An acidic, helical surface poses a chemical problem: its carboxylates are well solvated, and a binder must repay the cost of displacing their water while also fitting the nonpolar patches between them. The site considered here, on a HEPN domain-containing protein from unclassified Acidobacteriota, mixed aspartates and glutamates with alanines, a valine and a tryptophan.

Target sequence: MAKTKKQRVAEARDHLSRAQQQCDQAATDAWEPAEPADCVTKCFYAFENAVVAAAVGVGIAWTKNHVEKARLAKRLFDENKVRTDVSSNLTWLNPVRKDISYGEPGEELANVDLEDLVSDLEAFINEVEELLVSIEEG

Starting minibinder: MRRVEVKSKDEDRVRLRVYRDGRLETLFIDLEEYPLNEWHEVEKRGRRYTLRLFVEGDGIAAEEA

Co-folded model of the target and the binder:
Amino acid sequence: MAKTKKQRVAEARDHLSRAQQQCDQAATDAWEPAEPADCVTKCFYAFENAVVAAAVGVGIAWTKNHVEKARLAKRLFDENKVRTDVSSNLTWLNPVRKDISYGEPGEELANVDLEDLVSDLEAFINEVEELLVSIEEG
Amino acid sequence: MRRVEVKSKDEDRVRLRVYRDGRLETLFIDLEEYPLNEWHEVEKRGRRYTLRLFVEGDGIAAEEA
């Protein structure tokens, strides 16, 4: 049975709520004394959850694979569902996140502007919120 | 004068959600650098924001010129 618009939006909002929670936690990690590894990790997963929220809202299938989520972000941008192509964020964050999980955060982590990253994430979450509102009203 | 959404970390630090050209920007503000009840110019990534922070109830509020 196909999902209704209302069911899609409700599911999408669950994903977006997780993204927002992770974003708020990442923002805390970005304040001095910073926790860069935690901040970057939370931002990565929050971007993914926001991408999934947008996909669910518009009725596009998604998978748990990190590379496929980056492709999904590009598709959403190319199809004008979102105004920002965050596939580049996902693509460069994924190896940084992976190095953190192996206990090997290198010099590239020190070069991440955490406040800019959180700001970009919050902007994208807002774009997805606007998308969901548009779907609800449309 | 426009109200700006504020999210606090603690008594001395807040996040402000501001818009320029339809794009949301999040500003991390330390109240020791930007005292309350005064107008300040804050620059972020080449954009300038004129902001005033003040006490409202038991929290911090902000407005943009």
């Amino acid at each position: 049975m196909a999902k209704t618009k209302k069911q899609r939006v409700a599911e999408a909002r669950d994903h977006l709520s997780r993204a927002q929670q992770q974003c708020d936690q990442a923002a805390t990690d970005a304040w001095e004394p910073a926790e860069p590894a935690d901040c970057v990790t939370k931002c990565f997963y929050a971007f993914e959850n926001a991408v999934v929220a947008a996909a669910v809202g518009v009725g596009i299938a998604w998978t748990k694979n990190h590379v496929e989520k980056a492709r999904l972000a590009k598709r959403l941008f190319d199809e004008n569902k979102v105004r920002t192509d965050v596939s580049s964020n996902l693509t460069w964050l994924n190896p940084v996140r992976k190095d953190i999980s192996y206990g090997e955060p290198g010099e590239e982590l020190a070069n991440v502007d955490l406040e800019d990253l959180v700001s970009d994430l919050e902007a994208f979450i807002n774009e997805v919120e606007e998308l969901l509102v548009s779907i609800e009203e449309g | 004068m426009r109200r700006v959404e504020v999210k606090s970390k603690d008594e001395d630090r807040v996040r402000l959600r501001v818009y320029r050209d339809g794009r949301l920007e999040t500003l991390f503000i330390d109240l020791e650098e930007y005292p309350l009840n005064e107008w300040h110019e804050v620059e972020k990534r080449g954009r300038r924001y004129t902001l005033r922070l003040f006490v409202e109830g038991d929290g911090i509020a902000a407005e943009e010129a």

All structures and changes in binding came from computational prediction, and none was measured experimentally. The 65-residue binder met the target mainly through its first three β-strands. Each round made replacements in the parent sequence, the best design up to that point, and was judged against it.

## Round 1: Arg23 and Leu24

R23K+L24R altered the binder's third strand, where Arg23 formed a salt bridge with target Asp120 and Leu24 lay against target Glu122, Ala123 and Asn126. The modelled interaction became much weaker, and the parent sequence was kept. No reliable pose emerged. Lysine's shorter reach or a charge on leucine's packing site could have been responsible.

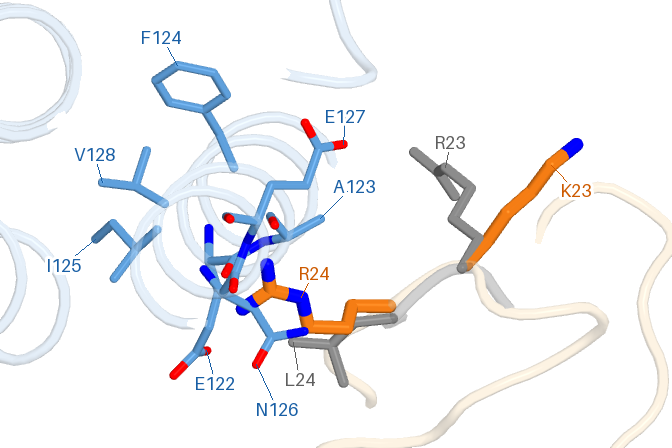
R23K+L24R overlaid on the earlier pose near target Glu122, Ala123 and Asn126, with old side chains gray, new ones orange and target residues blue. These views use one predicted model apiece and draw its polar contacts as dashes; the text goes by what most predictions agree on, which may be fewer bonds.

## Round 2: Leu24 and Thr26

L24S+T26I changed the same leucine along with binder Thr26, which hydrogen-bonded to target Glu122 and, through its backbone, to target Ser119. The variant underperformed badly in silico and was discarded. Its placement was uncertain, plausibly because serine offers little nonpolar surface and isoleucine lacks a hydroxyl.

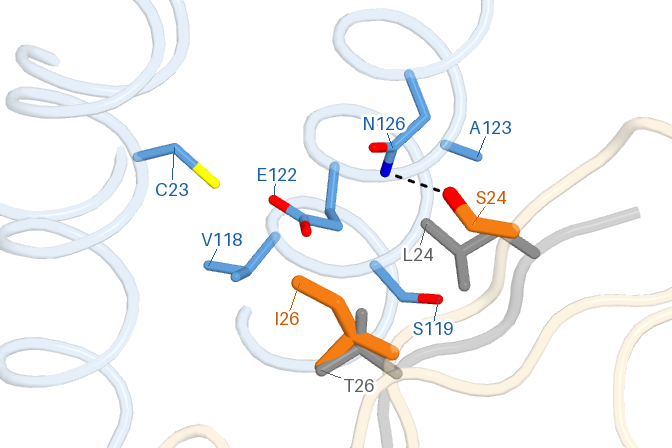
L24S+T26I beside target Ser119, Glu122, Ala123 and Asn126.

## Round 3: Arg13 and Arg17

R13K+R17Y modified the second strand. Binder Arg13 rested on target Trp31 and hydrogen-bonded to the neighboring Glu32 backbone, while binder Arg17 paired with target Glu122. The modelled interaction grew much stronger, and this became the parent sequence. Lys13 preserved its predecessor's contacts, and Tyr17 packed against Glu122 with a hydrogen bond instead of a salt bridge. A neutral donor may have suited a carboxylate already served by binder Arg15, although neither replacement was tested alone.

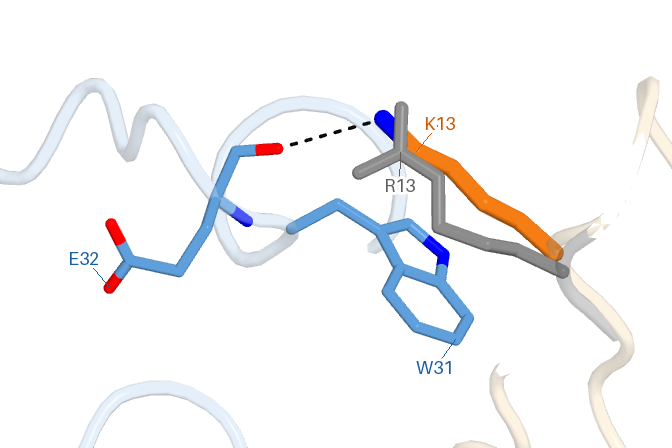
R13K beside target Trp31 and Glu32.

## Round 4: Tyr17 and Glu25

Y17D+E25D exchanged that tyrosine and shortened binder Glu25, a hydrogen-bond partner of target Ser119. The pair was predicted to be severely damaging and was dropped. The model could not position the binder with confidence. Aspartate facing target Glu122 would probably be repelled, unlike either arginine or tyrosine.

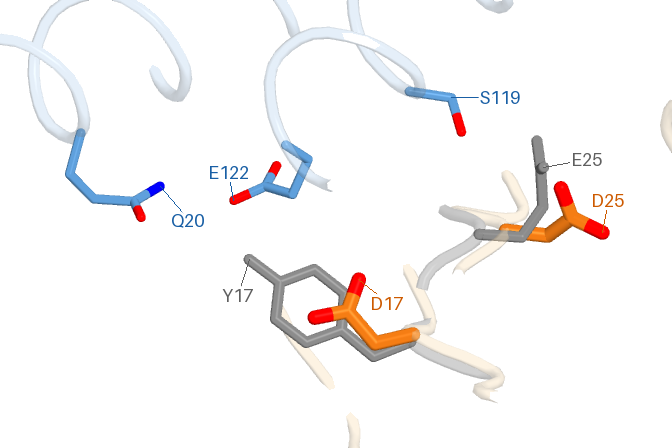
Y17D+E25D overlaid on the earlier pose near target Gln20, Ser119 and Glu122.

## Round 5: Arg48 and Leu51

R48T+L51V involved fifth-strand binder residues with no consistent target contact. It outperformed the parent sequence in silico and took its place. The new residues also stayed off the interface. Binder Lys44 traded salt bridges with target Glu115 and Asp116 for a hydrogen bond to target Ser119, which binder Arg45 lost. These shifts did not explain the gain.

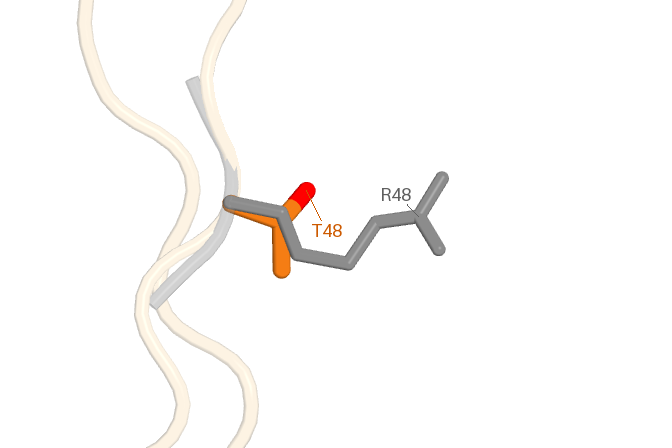
R48T, with no target residue close enough to be drawn.

## Round 6: Lys7 and Leu24

In K7R+L24F, binder Lys7 had only grazed target Gln20, Asp24 and Glu122, whereas Leu24 had packed against target Glu122, Ala123 and Asn126. Predicted binding fell sharply, so the parent sequence stood. Arg7 bonded to Gln20 and Glu122, but Phe24 no longer touched Glu122, and binder Tyr17 lost its hydrogen bond there. The larger side chains may have disturbed the arrangement around this glutamate.

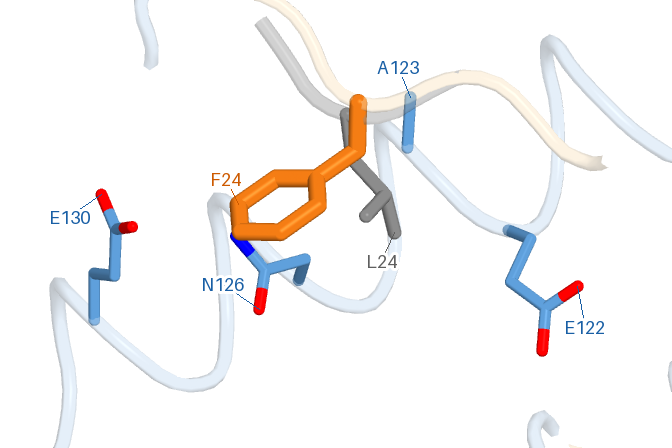
L24F beside target Glu122, Ala123 and Asn126.

## Round 7: Arg23 and Thr26

R23K+T26H replaced binder Arg23, by then bonded to target Thr84 and Glu127, and Thr26, which sat against target Ser119. The modelled interaction weakened greatly and the variant was rejected. It had no dependable binding mode. Histidine might have crowded the close backbone approach to Ser119, and lysine has fewer hydrogen-bond donors than arginine.

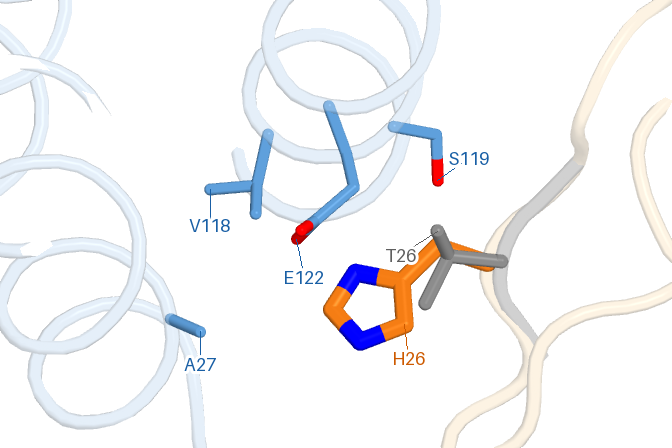
T26H beside target Val118, Ser119 and Glu122.

## Round 8: Arg15 and Lys44

R15L+K44N removed positive charges from the binder: Arg15 had bridged target Asp24 and Glu122 while lying on Ala27, and Lys44 had hydrogen-bonded to target Ser119. This was predicted to be highly damaging and was not retained. Leu15 touched target Trp31 instead, and Asn44 made no lasting contact. Nonpolar packing apparently could not compensate for the lost polar interactions.

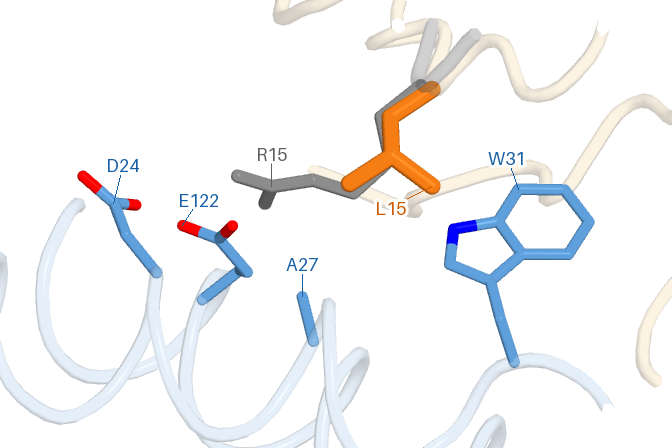
R15L among target Asp24, Ala27, Trp31 and Glu122.

## Round 9: Arg23 and Arg45

R23K+R45D again shortened binder Arg23, the partner of target Thr84 and Glu127, and reversed the charge of loop residue Arg45, which paired with target Asp116 and Asp120. In silico, it underperformed by a wide margin and was set aside. Lys23 merely packed on target Ala123, while Asp45 sat near Asp116. Lost salt bridges and charge repulsion probably both contributed.

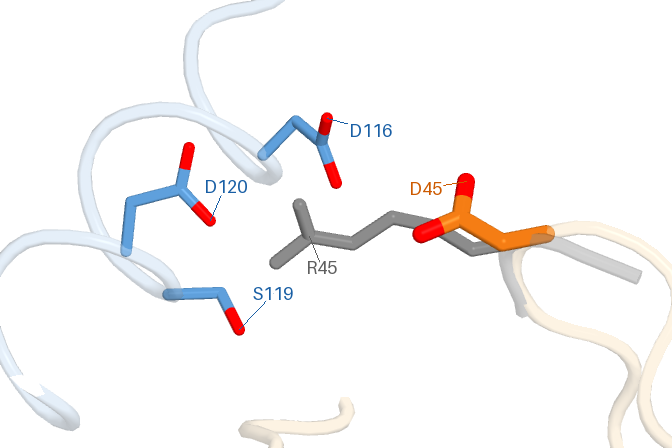
R45D near target Asp116, Ser119 and Asp120.

## Round 10: Thr26 and Arg45

T26V+R45K was chemically conservative at binder Thr26, against target Ser119, and Arg45, against target Asp116 and Asp120. The modelled interaction was far weaker, leaving the parent sequence unchanged. No convincing complex formed. Since valine preserves shape and lysine preserves charge, threonine's hydroxyl or arginine's broad guanidinium group may have mattered.

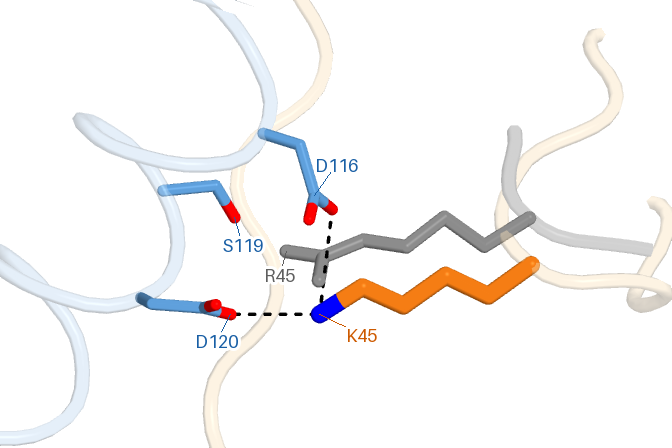
R45K near target Asp116, Ser119 and Asp120.

## Round 11: Lys7 and Asp10

K7R+D10P changed the binder's first strand, where Lys7 brushed target Gln20, Asp24 and Glu122 and Asp10 had no regular partner. The combination was predicted to be very damaging and was abandoned. Arg7 packed on Gln20 and paired with Asp24, and Pro10 stayed clear, so the contacts did not account for the loss. Proline may have strained the backbone, though Arg7 had also featured in the weaker round 6 variant.

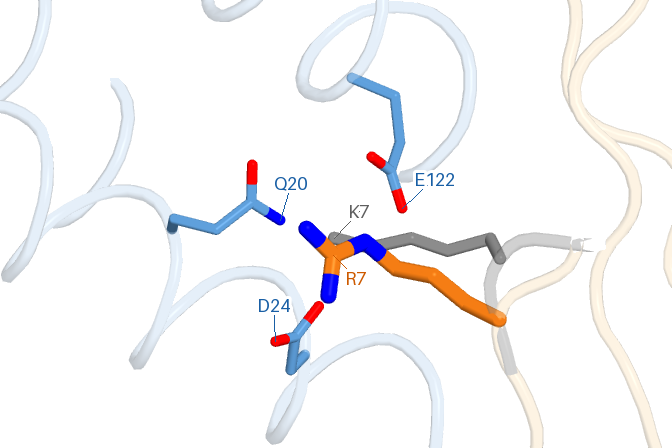
K7R beside target Gln20, Asp24 and Glu122.

## Round 12: Phe28 and Lys44

F28L+K44P replaced binder Phe28, nestled among target Ala27, Trp31, Glu115 and Val118, and Lys44, bonded to target Ser119. The variant fell far behind the parent sequence in silico and went no further. Its pose was unresolved. Leucine might have underfilled the patch, while proline removed a donor and could have distorted the fourth strand.

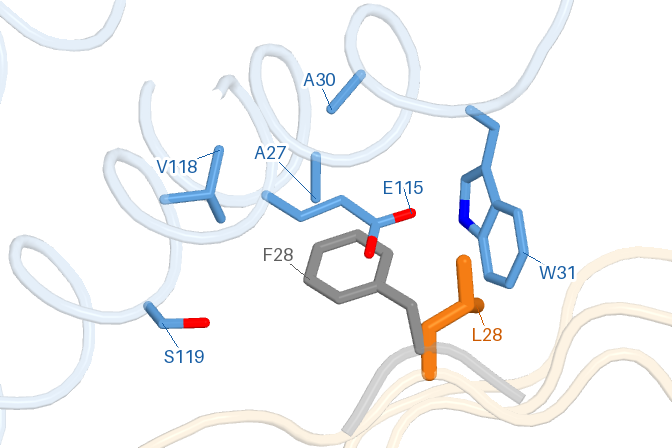
F28L overlaid on the earlier pose near target Ala27, Trp31, Glu115 and Val118.

## Round 13: Arg15 and Leu24

R15E+L24K made binder Arg15 acidic where it bridged target Asp24 and Glu122, and put a charge on Leu24's packing site at target Ala123. The modelled interaction weakened drastically, and the replacements were discarded. The binder found no well-defined position. Glutamate between carboxylates would likely be repelled, and lysine may have fitted leucine's site poorly.

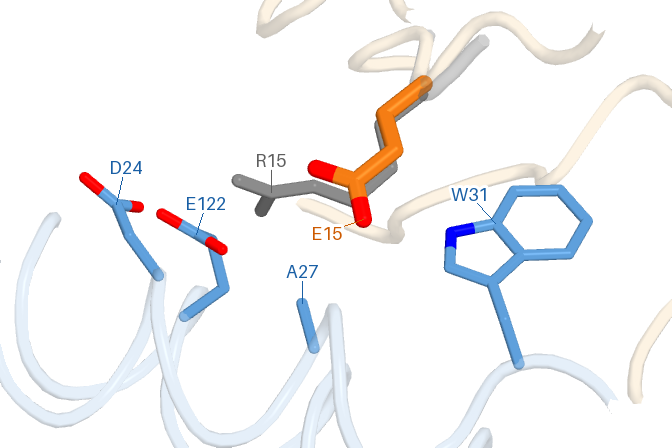
R15E overlaid on the earlier pose near target Asp24 and Glu122.

## Round 14: Arg23 and Glu25

R23Y+E25Y put aromatic rings in place of binder Arg23, bonded to target Thr84 and Glu127, and Glu25, bonded to target Ser119. Both were dropped after the pair was predicted to be strongly damaging. No trustworthy pose was available to show why, but tyrosine could not have reproduced arginine's salt bridge.

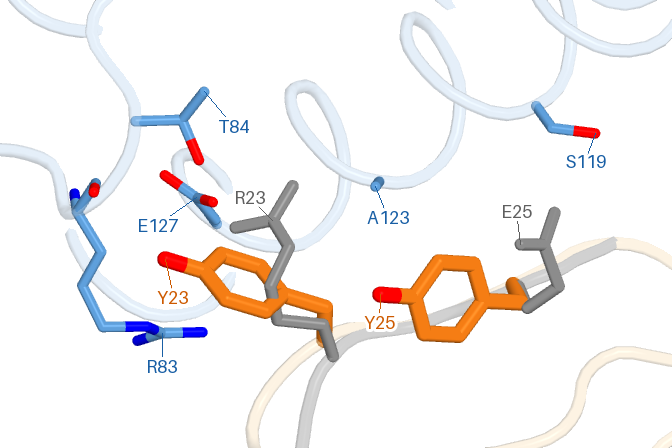
R23Y+E25Y overlaid on the earlier pose near target Thr84, Ser119 and Glu127.

## Round 15: Arg15 and Phe28

R15K+F28N altered the binder's bridge between target Asp24 and Glu122 and its ring beside target Trp31 and Val118. This variant underperformed heavily in silico, and the parent sequence remained. Its docking was ambiguous. Lysine may have spanned the carboxylates less well, and small, polar asparagine seemed ill suited to the largely nonpolar patch.

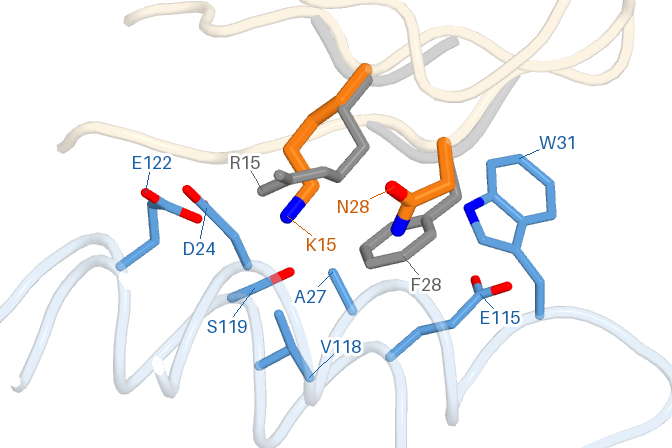
R15K+F28N overlaid on the earlier pose near target Asp24, Trp31, Val118 and Glu122.

## Round 16: Lys9 and Asp10

K9D+D10N changed neighboring binder residues, neither of which then touched the target consistently. The replacements were predicted to be advantageous and entered the parent sequence. Asp9 packed against and hydrogen-bonded to target Trp31, perhaps accepting from its indole NH, while Asn10 remained unengaged. Binder Lys7, Thr26 and Lys44 regained bonds to target Asp24, Glu122 and Asp116, respectively, although binder Lys13 and Glu25 lost hydrogen bonds. The new tryptophan contact was a plausible, but not isolated, cause.

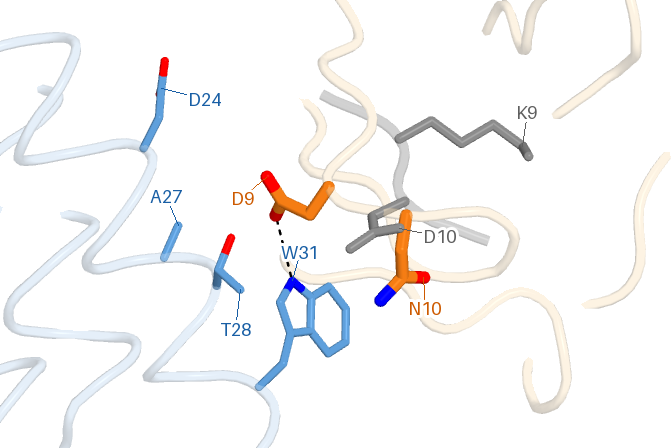
K9D+D10N near target Thr28 and Trp31, with the old binder overlaid on the new pose.

## Round 17: Phe28 and Ile29

F28Y+I29V added a hydroxyl to binder Phe28, packed among target Ala27, Trp31, Glu115 and Val118, and trimmed Ile29, which only skimmed Trp31. The modelled interaction became substantially weaker, and the parent sequence was retained. Tyr28 touched target Ala30 instead of Ala27, while Val29 still skimmed Trp31. The hydroxyl may have displaced a closely fitted ring.

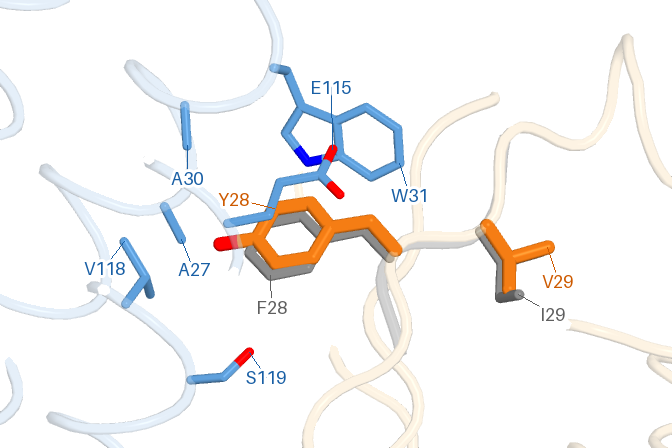
F28Y+I29V beside target Ala27, Ala30, Trp31 and Val118.

## What the predictions favored

The best design carried K9D+D10N+R13K+R17Y+R48T+L51V. It had a confidently modelled interface and greatly outperformed the starting sequence in silico.

Final sequence: MRRVEVKSDNEDKVRLYVYRDGRLETLFIDLEEYPLNEWHEVEKRGRTYTVRLFVEGDGIAAEEA

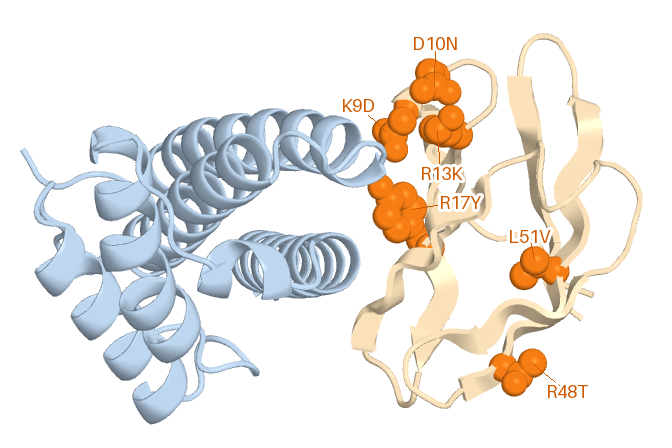
The final complex, with the target pale blue, the binder pale orange and side chains differing from the start shown as orange spheres.

The predictions favored binder arginines facing the target's carboxylates: Arg15 between Asp24 and Glu122, Arg45 at Asp116 and Asp120, and Arg23 near Asp120 or Glu127. Binder Lys7 and Lys44 supported them, and Tyr17 offered target Glu122 a neutral donor. Close packing came from binder Phe28 beside target Trp31 and Val118, Leu24 at target Ala123, and small, polar Thr26 against target Ser119. Binder Asp9 and Lys13 also engaged Trp31.

The predictions disfavored acids at binder positions 15, 17 and 45, lysine in place of Arg15, Arg23 or Arg45, arginine at 7, proline at 10 or 44, and every replacement tried at 24, 25, 26 and 28. Because replacements always came in pairs, these preferences remained inferences about individual positions.